User: The target is the phosphocarrier protein HPr from Clostridiaceae: MIRKEFVIRNELGLHSRAAALFVKTTNKFMSDIFIERQDEKVNAKSIMGIMALGISKNSKITIVIDGPDEMEAIKALEKVINEDLLNL

The starting antibody Fv, numbered sequentially along each chain, is: VH: QVQLVQSGAEVKKPGSSVKVSCKASGGTLSNNLISWVRQAPGQGLEWMGGILSFAGFTNYAQKFQGRVTITADESTSTAYMELSSLRSEDTAVYYCARGTDLLEGYDFLDIWGQGTMVTVSS VL: DIQMTQSPSTLSASVGDRVTITCRASQSVYDFLAWYQQKPGKAPKLLIYKASTLESGVPSRFSGSGSGTEFTLTISSLQPDDFATYYCQQGYQFQYTFGGGTKVEIK

Modelled complex:
């Protein structure tokens, strides 16, 4: 199980095209992927769940990954959050 | 109060395409995942893909990747599903269905269109 | 893909019987499981979401239970209106998948 905090830096946060790319990435992995924010835990593989969180620029989120490909998943999500979302 | 009204039945030849429309009345499409589900005669339900137009999100079942295109026109509150390279096994009723509201991150299909029969025959 | 295995495929029952239908997922779907009812010539109707929550307007004789990989739909006392085909569906991850269906027939 991997637990890592991220700061969302792209202008859209996890909305619109950014949410779409994020959710397409999470669905590539067998591992369970959840976002924890305050007292909420949301299925990060759900586009509806991600959109409902209202994650804006400069938000802090914790991503929890648990499964056989968790190391590959965290690397992919680091790239998405820190690189790919900034180029949208 | 939201209703999904689909376009009428179609008869198609093998190798052609079909485009089915799904219009929301009494509400909008933009904030809900709109899914397309088909059912061949005497068979079960099969998810084909979905669109959340507000997010620019589309996703397709692997079986239909490359043959299906799902789009939406927010100005008319209408979603479309186009299936190309039709074969006899594509004969089915095609449903559009609305995903539940966003609050809990569940995507269950709470409102269904009436279905559109597409018959593919030579 | 997450495969949903539904059993039985067909069930014969009488009015007043207790009916139980099961659905098994090939991996955990947590509580992201729904049940639908479909009558001939009609669109499916959502009965239960989140594994156990009744949709508004659904009679209390319907109940859902389970989590993870094994789920059950129960009709406590079968009524004439309940003769239909029932489907489970996982909504945990794409691609969303349905069980093969259970046709409940009059005995």
């Amino acid at each position: 199980m991997i637990r890592k905090e991220f700061v969302i830096r792209n202008e859209l946060g996890l909305h619109s095209r950014a949410a779409a790319l994020f959710v397409k990435t999470t669905n590539k992995f067998m591992s369970d992927i959840f976002i924890e924010r305050q007292d909420e835990k949301v299925n990060a593989k759900s586009i509806m769940g991600i959109m409902a969180l209202g994650i804006s620029k400069n938000s802090k989120i914790t991503i929890v990954i648990d499964g056989p490909d968790e190391m590959e998943a965290i690397k992919a999500l680091e790239k998405v959050i820190n690189e790919d979302l900034l180029n949208l | 109060q939201v209703q999904l009204v689909q376009s009428g039945a179609e008869v198609k030849k093998p190798g052609s395409s079909v485009k089915v429309s799904c219009k929301a009345s009494g509400g909008t499409l933009s904030n809900n995942l709109i899914s397309w589900v088909r059912q061949a005669p005497g068979q079960g339900l099969e998810w084909m893909g979905g669109i959340l137009s507000f997010a620019g999100f589309t996703n397709y079942a692997q079986k239909f990747q490359g043959r299906v295109t799902i789009t939406a026109d927010e100005s008319t509150s209408t979603a479309y599903m186009e299936l190309s390279s039709l074969r006899s096994e594509d004969t089915a009723v095609y449903y559009c269905a609305r995903g539940t509201d966003l609050l809990e991150g569940y995507d269950f299909l709470d409102i269904w269109g009436q279905g559109t029969m597409v018959t593919v025959s030579s | 893909d997450i495969q949903m295995t539904q059993s039985p495929s067909t069930l014969s029952a009488s009015v007043g019987d207790r009916v139980t239908i099961t659905c098994r997922a090939s991996q955990s779907v947590y509580d992201f499981l729904a049940w639908y009812q479909q009558k001939p010539g009609k669109a499916p109707k959502l009965l239960i979401y989140k594994a156990s929550t009744l949709e508004s307007g659904v009679p209390s004789r319907f109940s859902g239970s389970g989590s993870g990989t094994e789920f059950t739909l129960t009709i406590s006392s079968l009524q004439p209106d309940d003769f239909a085909t029932y489907y489970c569906q996982q909504g945990y991850q794409f691609q969303y998948t349905f069980g093969g269906g259970t046709k409940v027939e009059i005995k």

Model: All structures and binding effects here are computed predictions, with no experiment behind them.

User: What does heavy-chain L102I do?

Model: Predicted affinity is higher, making this the running best. Leucine in CDR-H3 packs against target M48, whereas isoleucine only grazes it, so the contacts leave the gain unexplained.

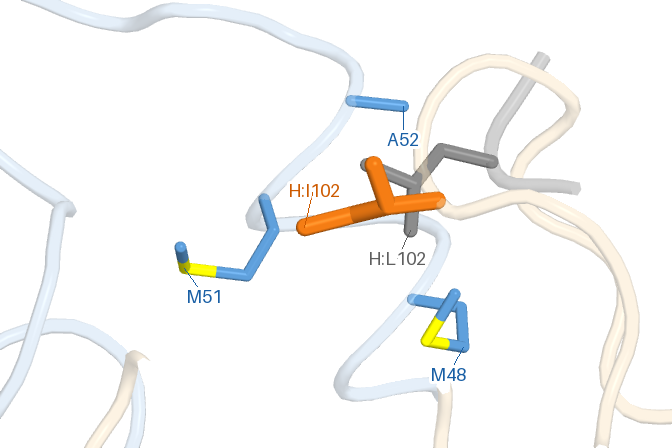
Heavy-chain L102I near target M48, M51 and A52, with the old side chain gray, the new one orange and the target blue. Dashes in these pictures mark polar contacts in a single prediction; a bond that most other predictions lack is treated as absent in the text.

User: And heavy-chain G56R with light-chain Y30K?

Model: Predicted binding is reduced. In CDR-L1, lysine forms a salt bridge with target D32, replacing tyrosine's hydrogen bond and packing there, and still meets target F34. The CDR-H2 arginine lands near target R17, where repulsion may outweigh that bridge.

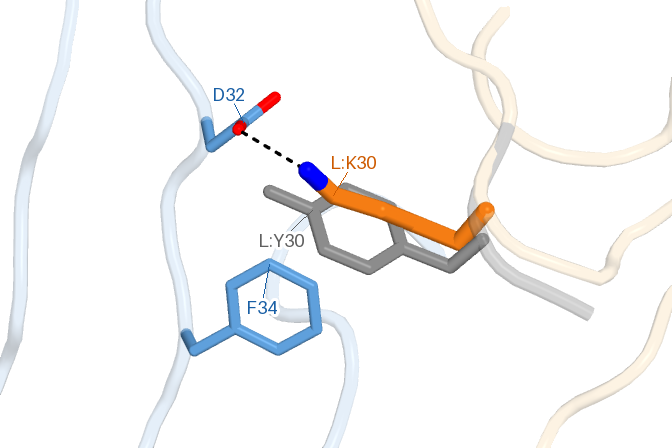
Light-chain Y30K beside target D32 and F34.

User: What about heavy-chain A55S, T58R and D107Y?

Model: Predicted affinity is far lower, and no reliable pose emerges. Previously, A55 rested on target S16 and M51, the T58 backbone bonded to target K24, and D107 bonded to target S46 while contacting M48. Any of the three substitutions could be responsible.

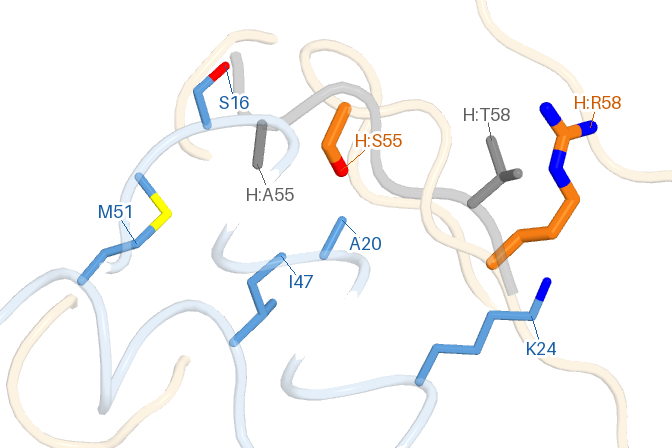
Heavy-chain A55S and T58R with target S16, A20, K24, I47 and M51.

User: How do heavy-chain N32Y and L103Y fare?

Model: They improve predicted binding, and both carry forward. Neither tyrosine makes much contact, but heavy-chain I102 gains a backbone-to-backbone hydrogen bond with target A52, and heavy-chain F54 reaches target H15. Heavy-chain L52 leaves target M48. The benefit may come indirectly, through loop positioning.

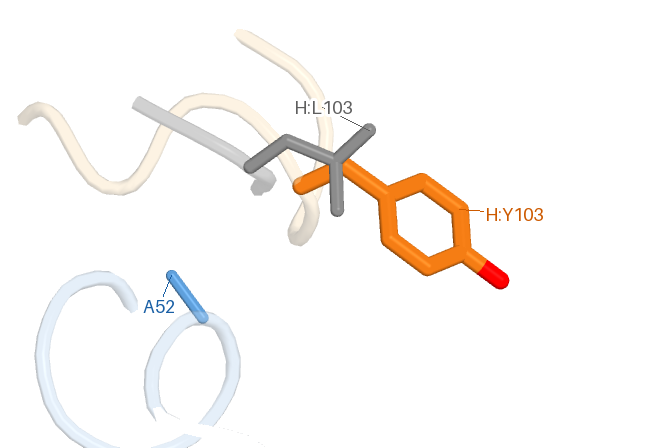
Heavy-chain L103Y near target A52.

User: What happens with heavy-chain F54P and I102M?

Model: Predicted affinity drops sharply. Proline gives up phenylalanine's packing on target H15 and M51. Methionine keeps target M48 but loses M51 and the A52 bond. Stripping nonpolar cover from M51 plausibly contributes.

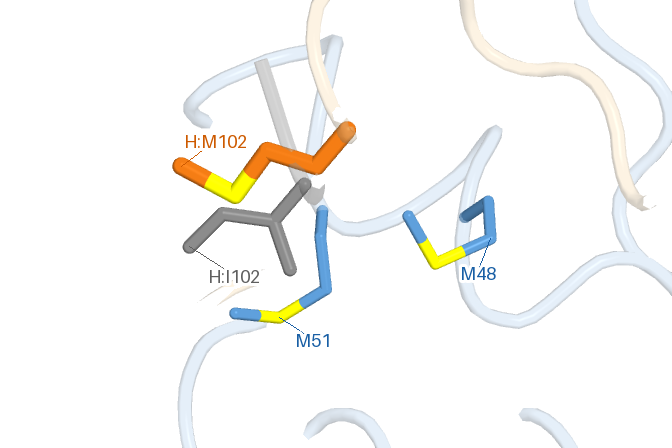
Heavy-chain I102M beside target M48 and M51.

User: And heavy-chain F57I with G105S?

Model: Predicted binding is greatly reduced. Isoleucine keeps target A20 and I47 but trades V23 and K24 for S16 and M51, while heavy-chain L33 and L52 lose their packing. Serine, like glycine, only skims the target. The flat ring at 57 may fit this helical surface better.

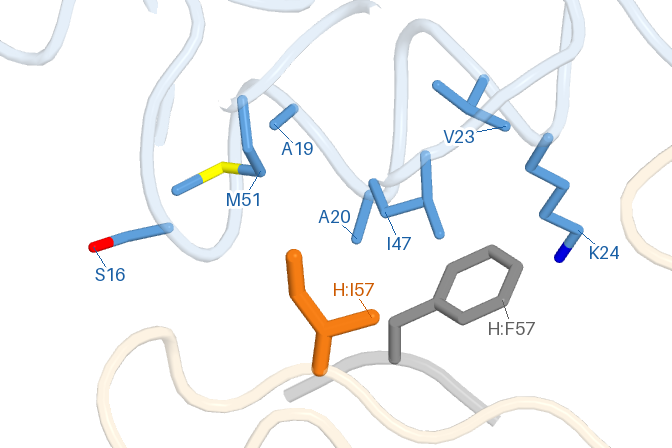
Heavy-chain F57I among target S16, A20, V23, K24, I47 and M51.

User: What about heavy-chain D101S and Y106I with light-chain Q93R?

Model: Predicted affinity is higher, and all three join the running best. Both heavy-chain positions just brush target M48, before and after. In CDR-L3, arginine exchanges glutamine's hydrogen bond to target K45 for bonds to the backbone of target N27 and F29, still lying against K45 despite their like charges. Those bonds may help, though their contribution isn't isolated.

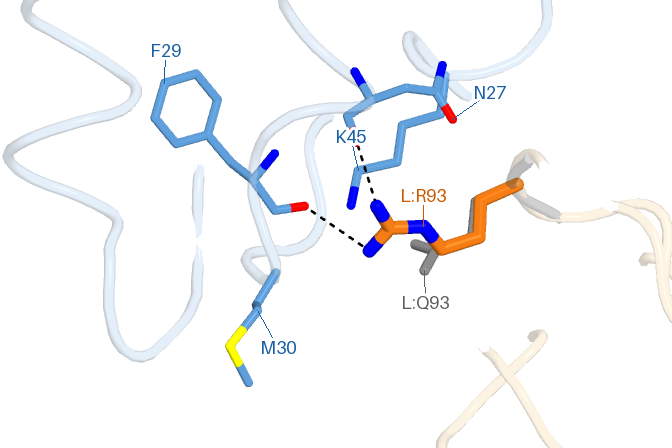
Light-chain Q93R with target N27, F29, M30 and K45.

User: How about heavy-chain F57Y with light-chain R93F and F94M?

Model: This variant lowers predicted affinity. Tyrosine preserves the packing on target A20, K24 and I47, so the light-chain changes look likelier causes. F93 has no stable contact, and M94 loses the backbone bond to target N27 and swaps target I47 for S46.

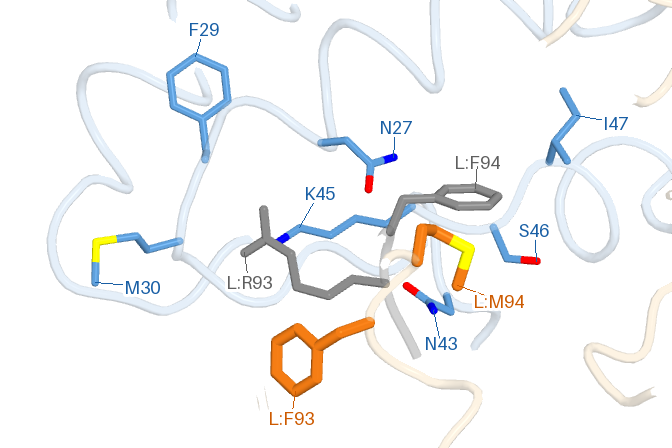
Light-chain R93F and F94M near target N27, F29, K45, S46 and I47.

User: And heavy-chain A55S, F57N and T58N?

Model: Predicted binding is much reduced, with no dependable pose. These CDR-H2 positions previously engaged target S16, A20, K24 and I47. Small polar side chains probably replace their largely nonpolar packing poorly.

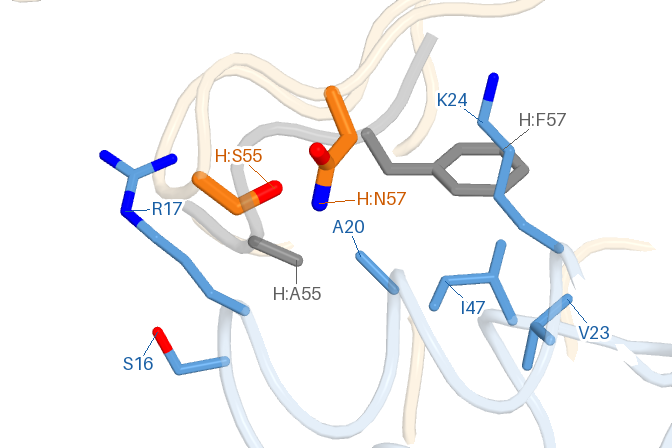
Heavy-chain F57N and A55S, overlaid on the earlier pose, near target S16, A20, K24 and I47.

User: What do heavy-chain L52P and Y103H do?

Model: Predicted affinity falls a long way. Proline hardly reaches target I47, where leucine packed, and heavy-chain A55 and T58 lose their contacts, suggesting a distorted CDR-H2. Histidine, like tyrosine, only grazes target A52.

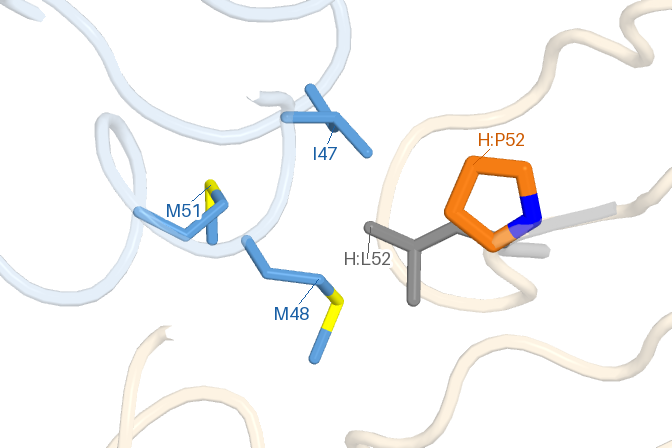
Heavy-chain L52P near target I47, M48 and M51.

User: What about heavy-chain L33Y, A55T and G56A?

Model: Predicted affinity is much lower, and the pose is uncertain. L33 lay against target M48 and A55 against target S16, while G56 had no consistent contact. All three grow, so crowding is possible. This is also the third unresolved pose with a small hydroxyl-bearing residue at 55.

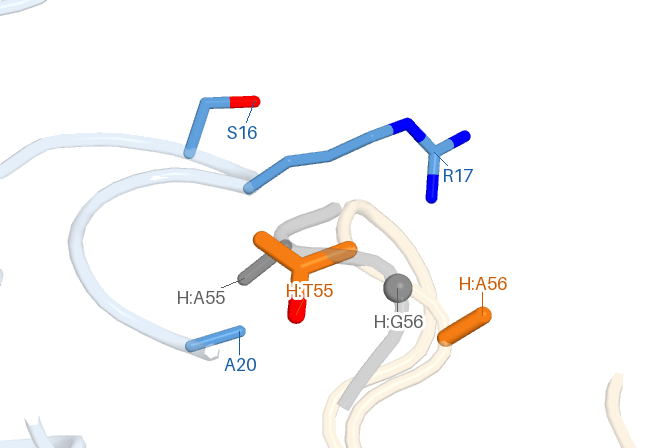
Heavy-chain A55T and G56A, overlaid on the earlier pose, near target S16, R17 and A20.

User: And heavy-chain F57L with I106G?

Model: Together they strongly reduce predicted binding. Leucine retains phenylalanine's target partners, and position 106 stays marginal. However, heavy-chain I102 loses target M51 and its A52 bond, perhaps because glycine loosens CDR-H3.

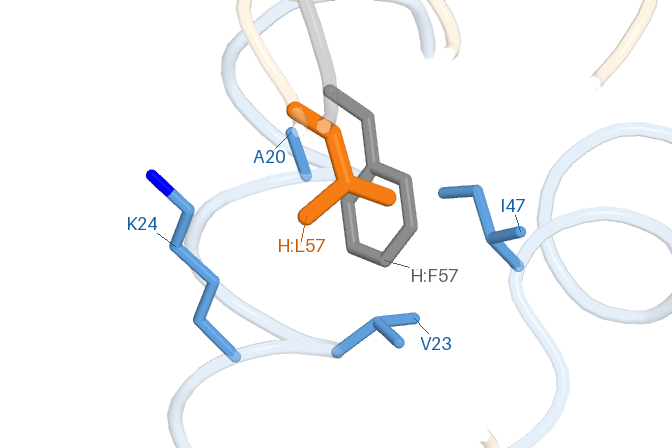
Heavy-chain F57L beside target A20, V23, K24 and I47.

User: What does light-chain R93D do alone?

Model: Predicted affinity is far lower. Aspartate could in principle pair with target K45, but scarcely reaches it. The bonds to the backbone of target N27 and F29 vanish, as does light-chain F94's packing on N27. Reach and hydrogen-bond donation seem to matter more here than opposite charge.

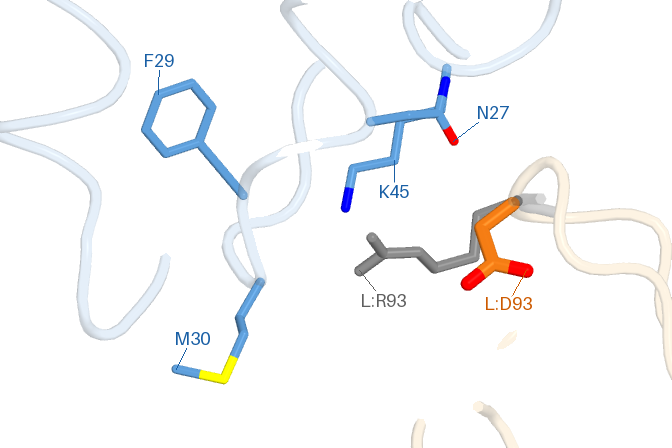
Light-chain R93D with target N27, F29, M30 and K45.

User: And heavy-chain G105H?

Model: It reduces predicted binding. Glycine skims target M48, G49 and A52, whereas histidine makes no lasting contact, and heavy-chain I102 loses its A52 bond. A side chain here may disturb the loop's close approach.

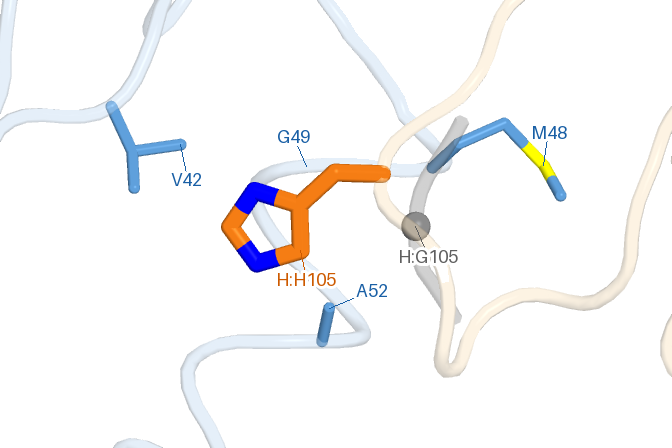
Heavy-chain G105H near target V42, M48, G49 and A52.

User: What about heavy-chain G105D with light-chain Y30N and F94Q?

Model: Predicted binding is heavily reduced. Aspartate makes no stable contact, and heavy-chain I102 loses target M51 and the A52 bond. Asparagine forfeits tyrosine's hydrogen bond to target D32 and its packing on D32 and F34. Glutamine keeps phenylalanine's contacts with target N27 and I47, making it the least obvious cause.

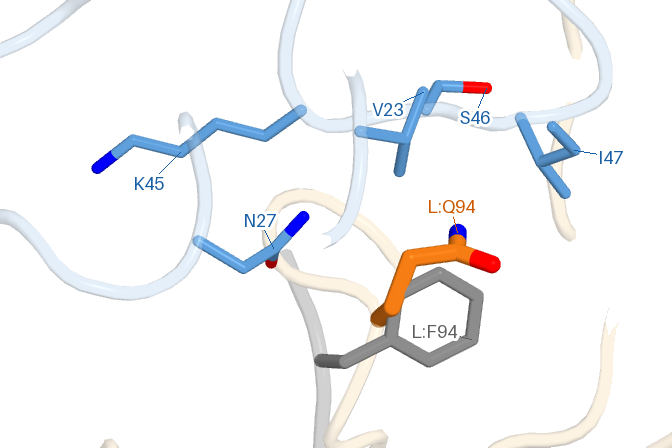
Light-chain F94Q near target V23, N27, K45, S46 and I47.

User: How do heavy-chain T100I, E104L and D107N fare?

Model: Predicted affinity is considerably lower. Positions 100 and 104 have little contact either way, but N107 loses aspartate's hydrogen bond to target S46, possibly because a neutral amide is a weaker acceptor. Heavy-chain I102 and light-chain R93 also lose their bonds to target A52 and N27, respectively.

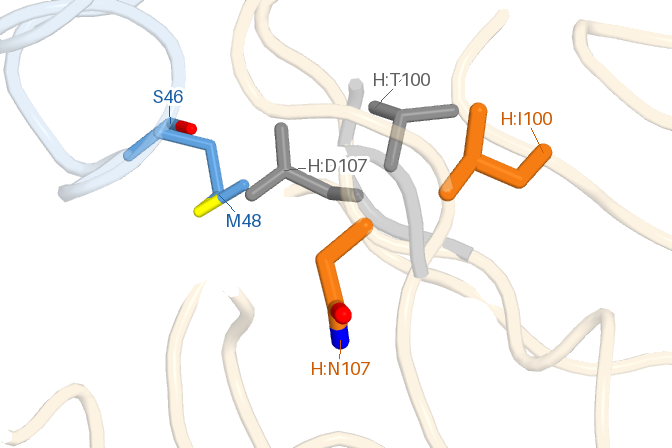
Heavy-chain D107N and T100I near target S46 and M48.

User: And heavy-chain A55W with light-chain R93Y?

Model: Predicted affinity declines steeply. Tryptophan keeps target S16 and adds M51, but heavy-chain L33, F54 and T58 lose contacts, suggesting that its bulk displaces neighbors. Tyrosine rests on target K45 without arginine's bonds to the target backbone.

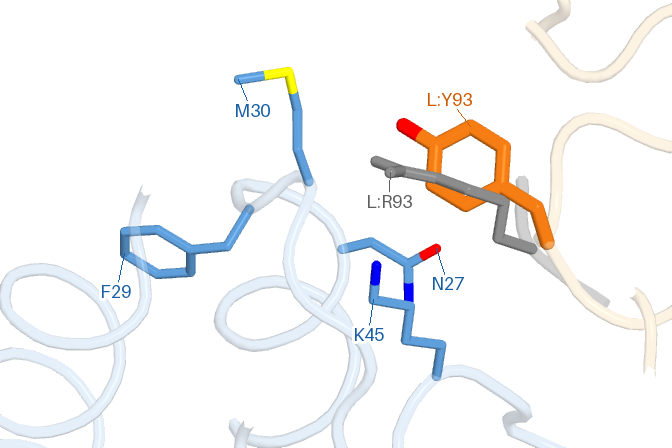
Light-chain R93Y with target N27, F29, M30 and K45.

User: Which design is best overall?

Model: The one carrying heavy-chain N32Y, D101S, L102I, L103Y and Y106I with light-chain Q93R. Its interface is confidently modelled, and its predicted affinity is far higher than at the start: VH: QVQLVQSGAEVKKPGSSVKVSCKASGGTLSNYLISWVRQAPGQGLEWMGGILSFAGFTNYAQKFQGRVTITADESTSTAYMELSSLRSEDTAVYYCARGTSIYEGIDFLDIWGQGTMVTVSS VL: DIQMTQSPSTLSASVGDRVTITCRASQSVYDFLAWYQQKPGKAPKLLIYKASTLESGVPSRFSGSGSGTEFTLTISSLQPDDFATYYCQQGYRFQYTFGGGTKVEIK

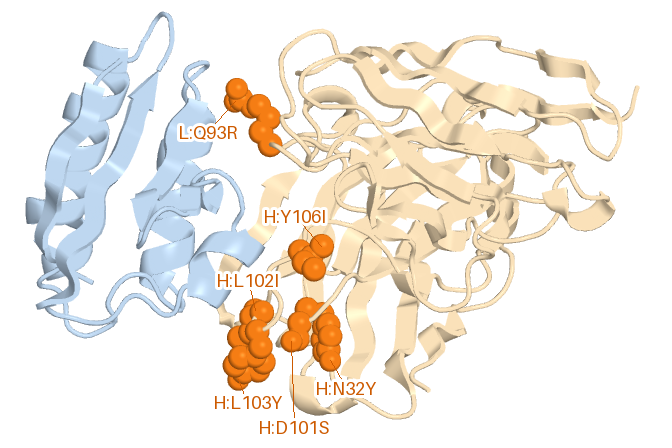
The final complex, with the target pale blue, the binder pale orange and side chains that differ from the start as orange spheres.

User: What does this target want from a binder?

Model: The predictions favor nonpolar cover for target I47, M48 and M51, supplied by heavy-chain L33, L52, F54 and I102, with an aromatic ring at heavy-chain 57 across target A20, K24 and I47. They favor small heavy-chain A55 and G105, plus hydrogen bonds from heavy-chain D107 to target S46 and from the T58 and I102 backbones to target K24 and A52.

Among light-chain residues, the favored set is Y30, F32 and Y92 around target D32, F34 and N43, F94 against target N27 and I47, and a long donor, R93, reaching the backbone of target N27 and F29.

The clearest substitutions to avoid are light-chain R93D and heavy-chain G105H, each of which reduces predicted binding alone. Prolines in CDR-H2, larger or polar residues at heavy-chain 55 and positive charge beside target R17 also look unfavorable, though they appear only alongside other substitutions.